Designing a minibinder against an OmpA-like protein

The target was an OmpA-like domain-containing protein from Pasteurellaceae.

Target sequence: MIKNLAKLTAVAATSMMLAGCFSAKSINLDAPAPAVAPAPAKPAKEYTLSGDFLFDFDKSNLSAQGKSTLNRIAQELKAAGSSKVVVTGYTDRLGSAAYNLKLSQERANTAKAYLQAQGVKAKISAVGRGKANQVKACNGVSGDALKACLKPNRRVHIKAN

Starting minibinder: NYRLYFLTEPENDEIKEKMIEAFEEAIEFLDEEDDDDDEGEPNLISVEIDGKDYYMMFERVAA

Computed backbone of the complex, before any changes:
């Protein structure tokens, strides 16, 4: 961590770090008591969606069922008044890490764009994590059975306040 | 802790600050369930600022 991004450490460069607007960004402070938002935010909404269901096979284009599901989620987010949304794409471990990273990012972006087109006004970030955080290892499985076993890893998370 | 890289170059310091803020907000949503075994793995994030998409890469680093 020698090379912080200059902006993150620039906050530490002046006594103005004591001003409230950057104090929540003191990343070099040890684990202070978790500085949870000053007021308890609305309960987080969380959705885990199958990538195979949301997208056309091996692509980042939404399927018809994917659009229908995201329509319902968009309505729920608008009704809840969500102000922040994070969409995270994950893949299985098959294929190259670079390919999976790109695919997961494209899928997250596609879902983000669709939610926005459906009127979600929240700030939406799209995150591609590739083969990170595998939820099912499927050790000792090969061939078509392996591809099927790894399905739970091919997913999109949507998390909102 | 994270290391952040700009893949889309910010046009000015204001945009750079907005990119960093958006990244830090998104990470707070992610950290609750993270698998620490993924240190050093690259991740991509895009945020929209003033109608334009900005891309960054980040990786988890050892505490």
């Amino acid at each position: 961590m020698i090379k912080n991004l200059a902006k993150l450490t620039a906050v530490a460069a002046t006594s103005m770090m004591l001003a409230g607007c950057f104090s929540a960004k003191s990343i070099n402070l040890d684990a202070p008591a978790p500085a949870v938002a000053p007021a308890p935010a609305k309960p987080a909404k969380e959705y885990t969606l199958s990538g195979d269901f949301l997208f056309d096979f091996d692509k980042s284009n939404l399927s018809a069922q994917g659009k229908s599901t995201l329509n319902r989620i968009a309505q729920e987010l608008k009704a809840a008044g969500s102000s922040k949304v994070v969409v995270t794409g994950y893949t299985d471990r098959l294929g190259s890490a670079a390919y999976n990273l790109k695919l997961s990012q494209e899928r997250a972006n596609t879902a983000k764009a669709y939610l926005q087109a459906q009127g979600v006004k929240a700030k939406i970030s799209a995150v591609g994590r590739g083969k990170a955080n595998q939820v099912k290892a499927c050790n000792g499985v090969s061939g078509d059975a392996l591809k099927a076993c790894l399905k739970p890893n091919r997913r999109v998370h949507i998390k909102a306040n | 802790n994270y290391r952040l890289y700009f893949l889309t170059e910010p046009e000015n310091d204001e945009i750079k600050e907005k990119m960093i803020e958006a990244f830090e907000e998104a990470i707070e949503f992610l950290d609750e369930e993270d698998d620490d075994d993924d240190e050093g793995e690259p991740n991509l994030i895009s945020v929209e600022i003033d109608g334009k998409d900005y891309y960054m890469m980040f990786e988890r680093v050892a505490a």

All structures and outcomes here were computed, and none was measured experimentally.

The first design gave the binder methionine in place of Glu24, and lysine in place of both Glu48 and Tyr55. Glu24 had no stable contact, Glu48 hydrogen-bonded to target Gln116, and Tyr55 grazed target Gln105 and Asn109. Adding these swaps was predicted to make binding much weaker. No reliable pose emerged, perhaps because the lysines brought positive charge near target Lys112.

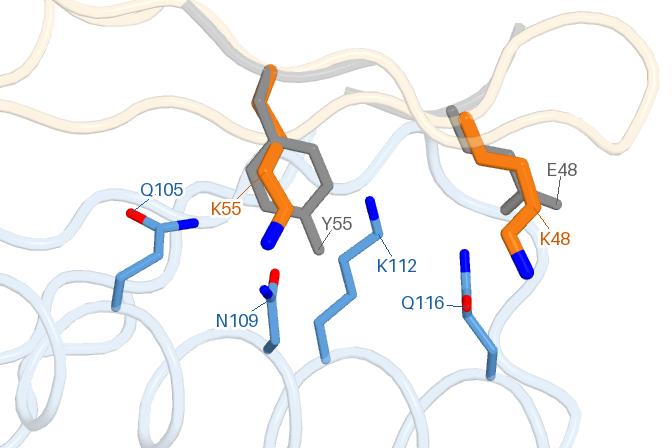
Lysines in place of binder Glu48 and Tyr55 near target Gln105, Asn109, Lys112 and Gln116, with old side chains gray, new ones orange and target residues blue. These views use one predicted model apiece and draw its polar contacts as dashes; the description keeps to bonds found in a majority of the models.

Next came serine in place of the binder's Leu4, glutamine in place of Phe29 and leucine in place of Ile45. Leu4 had no regular partner, Phe29 lay against target Lys84, Val86 and Lys159 through Asn161, and Ile45 against target Val127. The binder ended up weaker in the prediction. It docked differently, with Gln29 hydrogen-bonded to target Tyr90, possibly because a polar group suited the Val86 patch poorly.

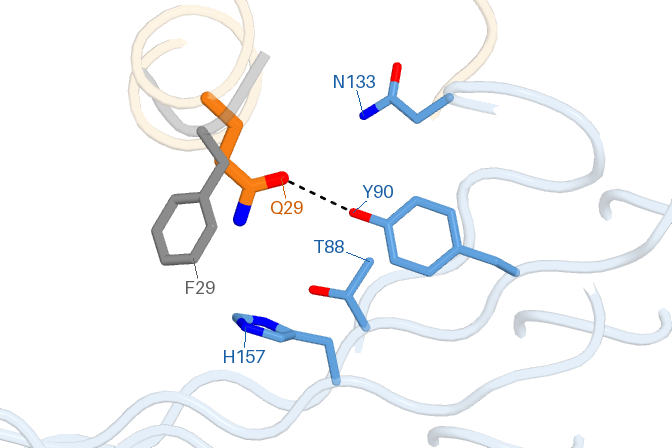
Glutamine in place of binder Phe29, with target Thr88, Tyr90, Asn133 and His157.

Another design put arginine in place of the binder's Lys16, which had no partner, and glutamine in place of Asn43, which hydrogen-bonded to target Arg129. Predicted affinity was compromised. Gln43 kept that bond and leaned on Arg129 while the pose shifted, leaving no clear explanation.

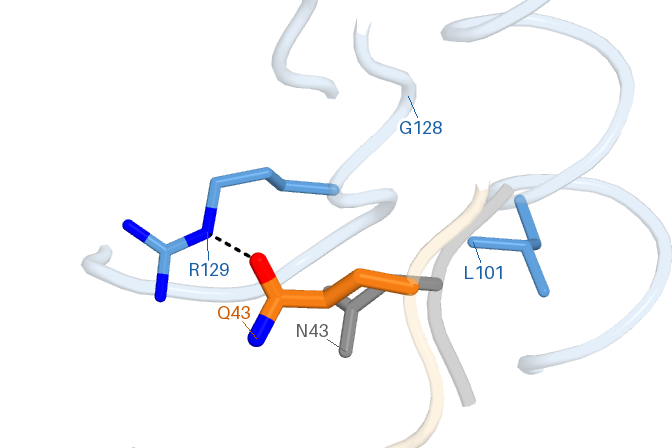
Glutamine in place of binder Asn43, with target Leu101, Gly128 and Arg129.

Aspartate then went in place of the binder's Glu32, which made no lasting contact, and glutamate in place of Asp38, which rested on target Ala132. Adding these was expected to leave binding about the same. Neither new residue held a contact, but both preserved the negative charge.

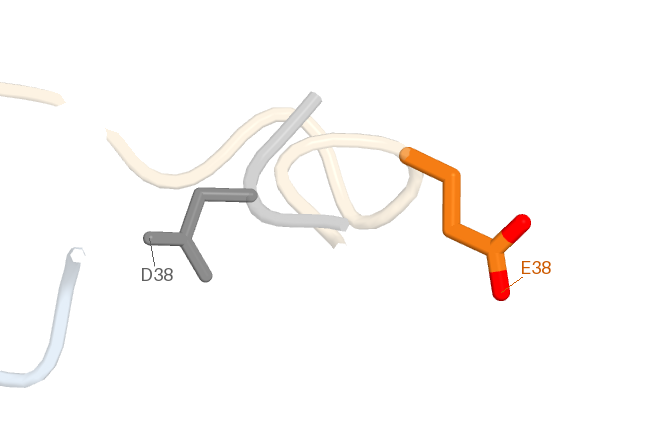
Glutamate in place of binder Asp38.

The next design had arginine in place of the binder's Glu24, glutamate in place of Asp31 and aspartate in place of Glu48. Only Glu48 had a steady partner, target Gln116. The modelled binder came out stronger and became the current lead, carrying all three swaps forward. Arg24 brushed target Leu29 and Asp30, Asp48 brushed target Lys112, Gln116 and Ile124, and binder Ile20 settled against target Leu29. Charge matching may have helped, though no swap could be credited alone.

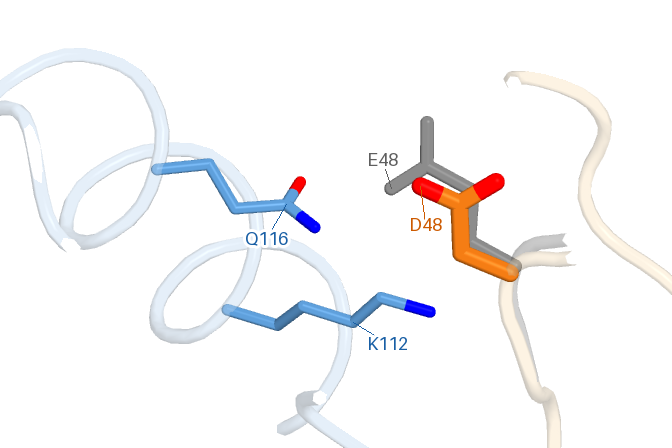
Aspartate in place of binder Glu48, with target Lys112 and Gln116.

That lead then received asparagine in place of Tyr2, arginine in place of Leu30 and lysine in place of Ile45. Tyr2 paired its backbone with target Leu29, Leu30 skimmed target Thr88 and Val127, and Ile45 covered target Ser125 and Val127. Computed affinity fell sharply. No convincing complex formed, plausibly because charges had replaced hydrophobic groups around Val127.

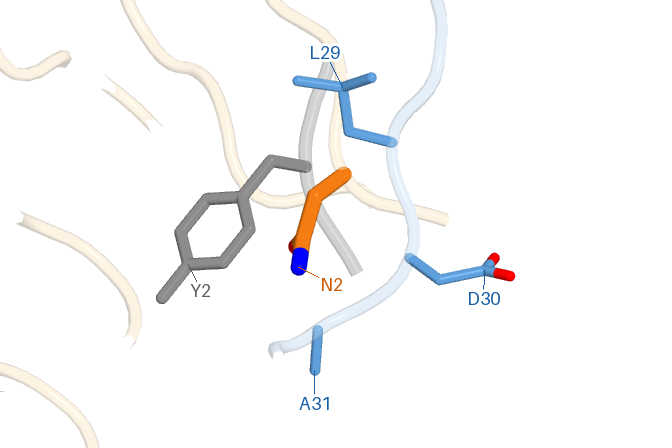
Asparagine in place of binder Tyr2, with target Leu29, Asp30 and Ala31.

Aspartate in place of the binder's Leu4 came with tyrosine in place of Arg24. Leu4 paired its backbone with target Ile27 and nestled against Ile27 and Leu29, while Arg24 grazed target Leu29 and Asp30. Adding the pair was predicted to weaken binding greatly. Both positions lost contact, the pose moved, and binder Asn1 and Tyr2 let go. A charge facing hydrophobic residues probably undid the strand pairing.

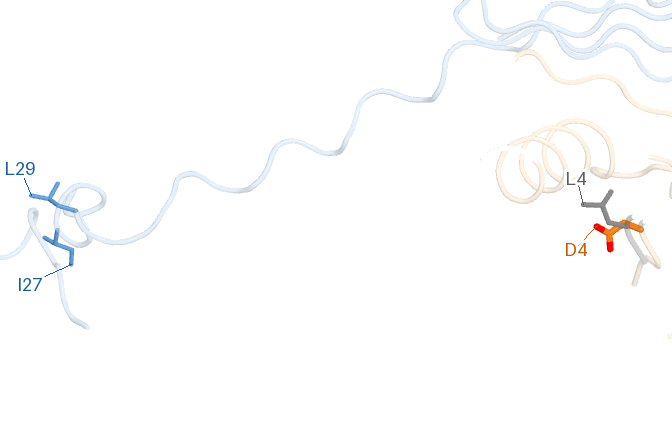
Aspartate in place of binder Leu4, with target Ile27 and Leu29.

The following design used glutamine in place of the binder's Arg3, histidine in place of Pro42 and phenylalanine in place of Ile45. These had touched, respectively, target Ser26 and Asn28, Leu101, and Ser125 and Val127. The result was modelled to bind much like the current lead. Despite a shifted pose and His42 only grazing Leu101, Gln3 and Phe45 kept the old partners, suggesting they could do similar jobs.

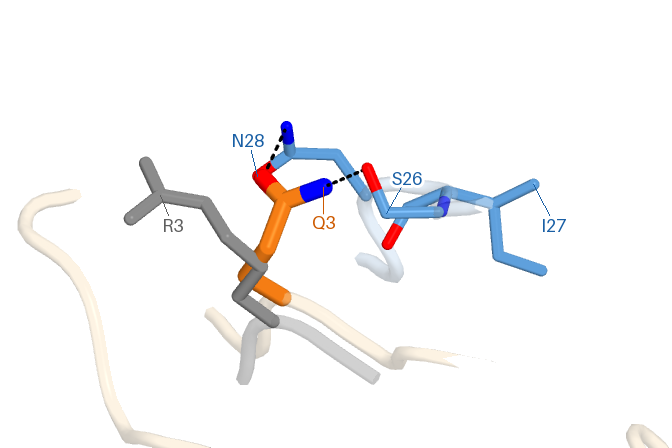
Glutamine in place of binder Arg3, with target Ser26, Ile27 and Asn28.

Then came glutamate in place of the binder's Phe23 and asparagine in place of Leu44. Phe23 sat against target Leu29, and Leu44 against target Leu101 and Gln105, its backbone bonded to Gly128. Predicted affinity was badly compromised. There was no dependable pose, probably because both swaps took hydrophobic cover from target leucines.

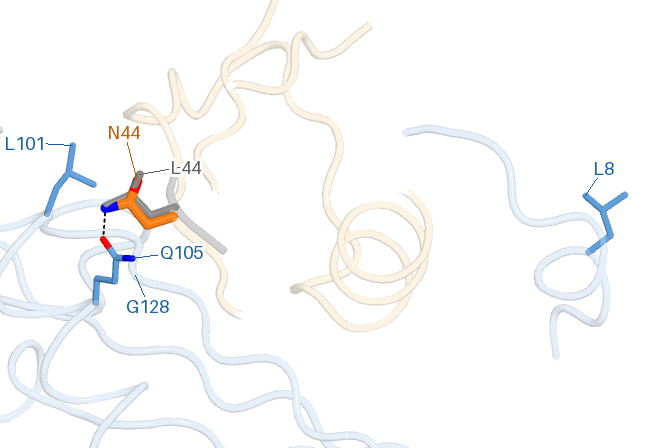
Asparagine in place of binder Leu44, with target Leu8, Leu101, Gln105 and Gly128.

Valine went in place of the binder's Phe6, arginine in place of Glu33 and alanine in place of Ile45. Phe6 covered target Ile27 and paired with the Lys25 backbone, Glu33 had no partner, and Ile45 covered target Ser125 and Val127. Adding these was expected to make binding far weaker. Arg33 reached target Asn133 through Val135, but Val6 kept only its backbone bond and Ala45 scarcely reached Val127. Lost hydrophobic bulk was the likely cost.

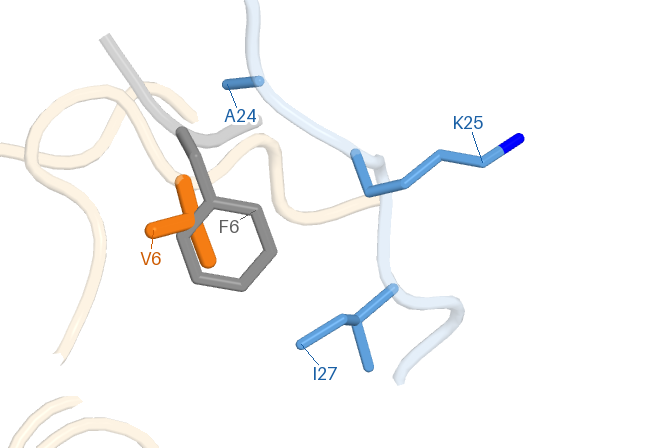
Valine in place of binder Phe6, with target Ala24, Lys25 and Ile27.

Another design placed glutamate in place of the binder's unengaged Leu7, leucine in place of Phe29 on the target's Val86 patch, and glutamate in place of Asp53, which formed a salt bridge with target Lys112. The binder ended up roughly level with the current lead in the prediction. Leu29 still covered Val86 and Glu53 kept the bridge, so the essential chemistry apparently survived.

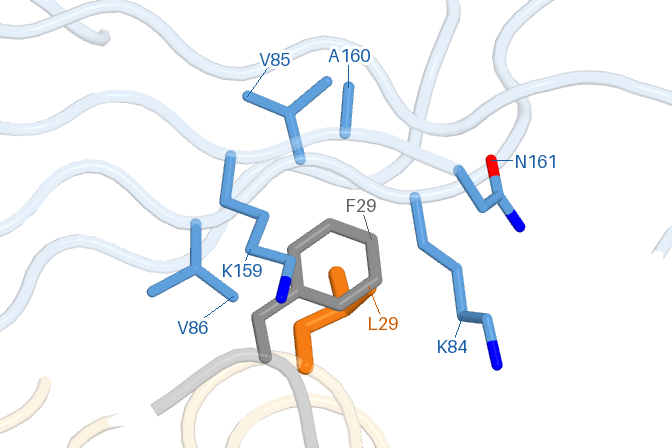
Leucine in place of binder Phe29, with target Lys84 through Val86 and Lys159 through Asn161.

Next were methionine in place of the binder's Glu9, phenylalanine in place of Leu30 and asparagine in place of Tyr55. Glu9 grazed target Lys25, Leu30 grazed target Thr88 and Val127, and Tyr55 hydrogen-bonded to target Asn109. Computed affinity was essentially unaltered. Phe30 pressed on Val127, perhaps offsetting the loss of hydrogen bonds to Asn109.

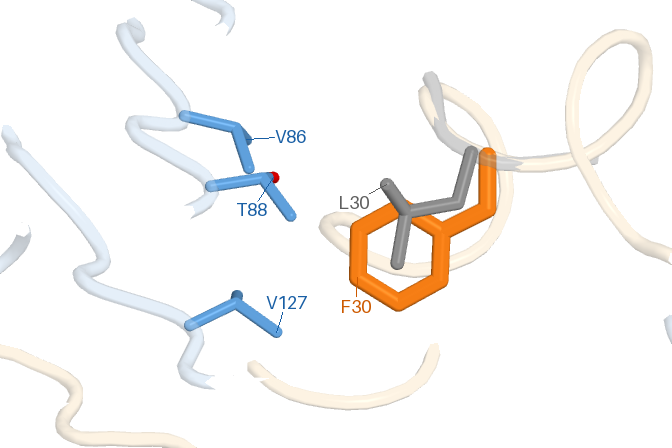
Phenylalanine in place of binder Leu30, with target Val86, Thr88 and Val127.

Aspartate then stood in place of both the binder's Glu9, which brushed target Lys25, and the unpartnered Glu32. Adding these made little predicted difference. Neither aspartate held a contact, so little was apparently at stake.

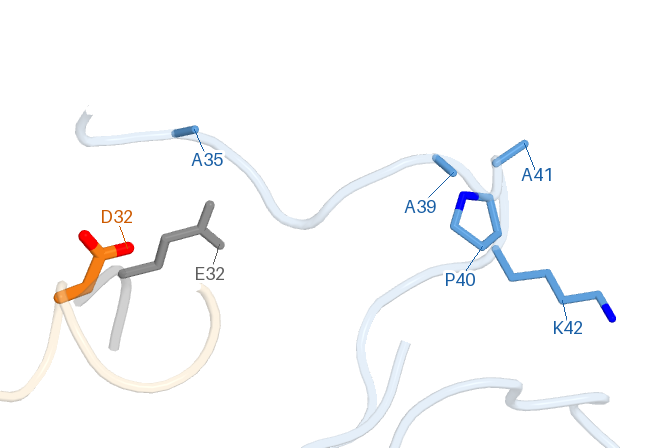
Aspartate in place of binder Glu32, with target Ala35 and Ala39 through Lys42.

The next design had aspartate in place of the binder's Glu25 and valine in place of Phe29. Glu25 leaned on target Lys84 and formed a salt bridge with Lys123, and Phe29 spanned the target's Val86 patch. The binder came out stronger in the model, and both swaps entered the current lead. Asp25 bridged to both lysines, Val29 retained Val86 and Lys159, and binder Glu21 and Ala22 gained bonds to target Lys123 and Ser125, respectively. The smaller side chains may have let the helix seat closer.

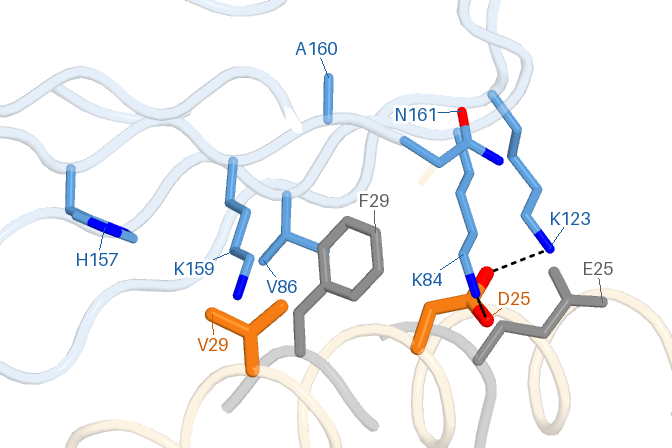
Valine in place of binder Phe29 and aspartate in place of Glu25, with target Lys84, Val86, Lys123 and Lys159.

On this lead, arginine again went in place of the unpartnered Lys16, with glutamine in place of Asn43, which bonded to target Arg129. Predicted affinity dropped. Gln43 held Arg129 and Arg16 grazed target Ile27, but binder Pro42 left target Leu101. The longer glutamine may have displaced the neighboring loop.

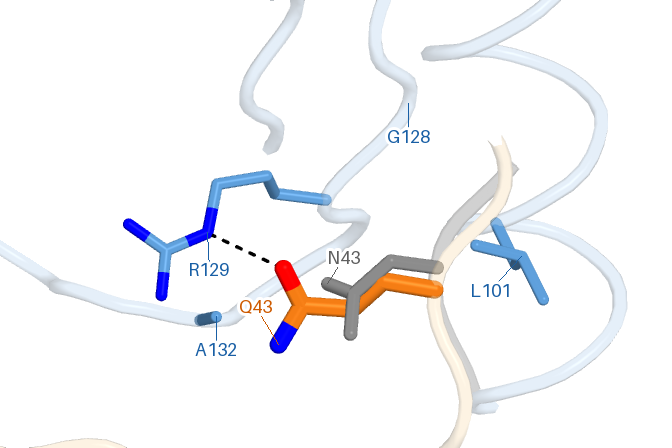
Glutamine in place of binder Asn43, with target Leu101, Gly128, Arg129 and Ala132.

Valine in place of the binder's Ala26 came with glutamine in place of both Asn43 and Met57. Ala26 skimmed target Val86 and Val127, Asn43 bonded to target Arg129, and Met57 had no target partner. Adding these was expected to weaken binding substantially. Val26 met Val127 and Gln43 kept Arg129, but binder Ala22, Asp38 and Pro42 lost contacts. Crowding under the helix was one possible cause.

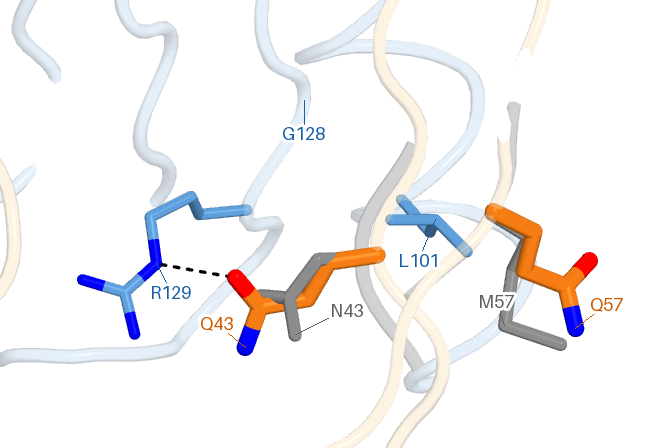
Glutamines in place of binder Asn43 and Met57, with target Leu101, Gly128 and Arg129.

Then valine went in place of the binder's Ile20, which rested on target Ile27, and tryptophan in place of Asp38, now salt-bridged to target Arg129. Modelled binding ended up close to the current lead's. Val20 only brushed Ile27 and Leu29, while Trp38 lay against Arg129, perhaps compensating for the lost bridge.

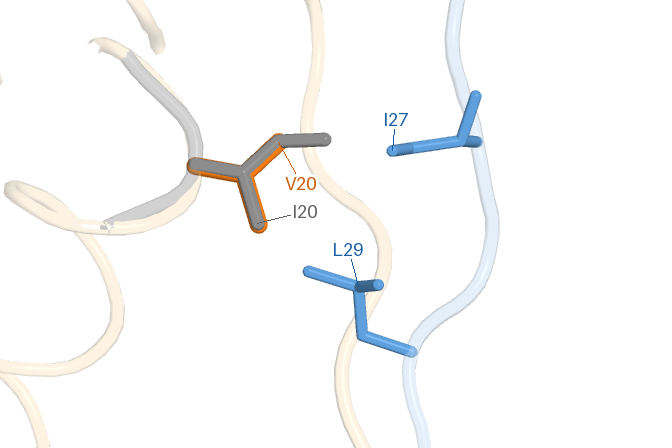
Valine in place of binder Ile20, with target Ile27 and Leu29.

Asparagine in place of the binder's Ala22 was paired with tyrosine in place of Ser46. Ala22 made a backbone hydrogen bond with target Ser125, and Ser46 bonded to target Gln105, Asn109 and the Ala126 backbone. Computed affinity was severely compromised. No credible pose was found, suggesting that one or both sites lacked room.

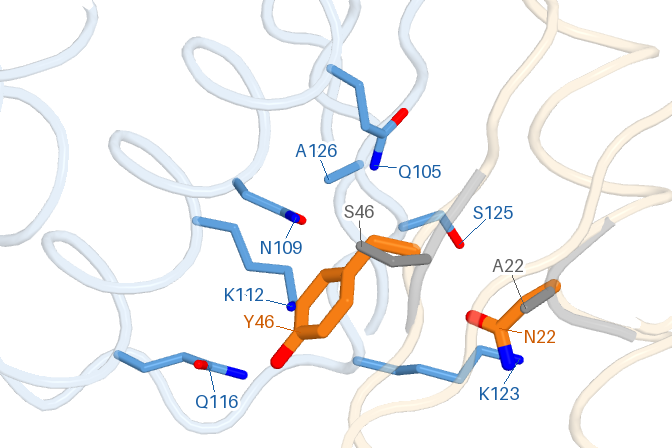
Tyrosine in place of binder Ser46 and asparagine in place of Ala22, with target Gln105, Asn109, Ser125 and Ala126.

Arginine in place of the binder's Lys16 and glutamine in place of Asn43 were also combined with glutamate in place of Lys18. Only Asn43 had a steady partner, target Arg129. Adding these was predicted to weaken binding. Glu18 gained a backbone hydrogen bond with target Lys123, but binder Asp25 and Asp38 lost bridges to target Lys123 and Arg129, and Ala22 lost its bond. Gln43 was a recurring suspect, though never tested alone.

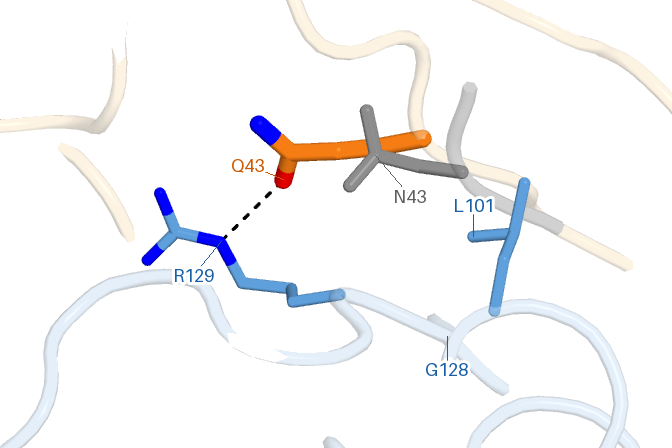
Glutamine in place of binder Asn43, with target Leu101, Gly128 and Arg129.

The best design overall carried Arg24, Asp25, Val29, Glu31 and Asp48, and was predicted to bind far better than the start.

Final sequence: NYRLYFLTEPENDEIKEKMIEAFRDAIEVLEEEDDDDDEGEPNLISVDIDGKDYYMMFERVAA

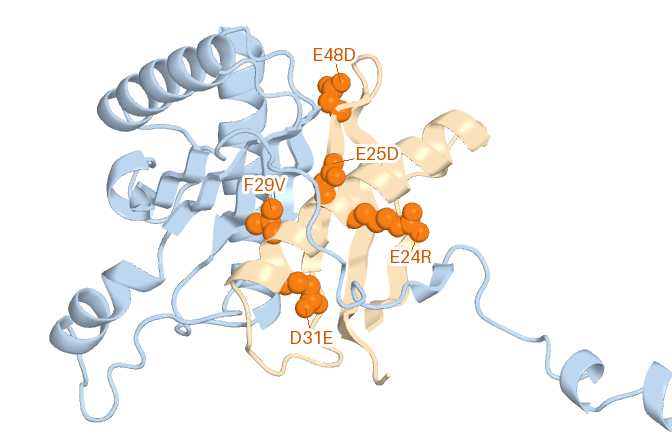
The final complex, with the target pale blue, the binder pale orange and changed side chains as orange spheres.

The predictions favored a binder that paired backbones at two sites: binder Tyr2, Leu4 and Phe6 along target Lys25 through Leu29, and binder Leu44 and Ser46 along target Ala126 through Gly128. They favored substantial hydrophobic side chains at binder positions 4, 6 and 23 for target Ile27 and Leu29, at 44 for Leu101, and at 45 for Val127. Position 29 did best with valine on target Val86, alongside aspartate at 25 for target Lys84 and Lys123. Acids at 48 and 53 suited target Lys112, and Asp34 and Asn43 engaged target Arg129.

Although swaps were always tested in groups, the predictions argued against charged or polar groups at the hydrophobic sites, lysines near target Lys112, shrinking binder Phe6 and Ile45, enlarging Ala22, Ala26 or Ser46, and lengthening Asn43.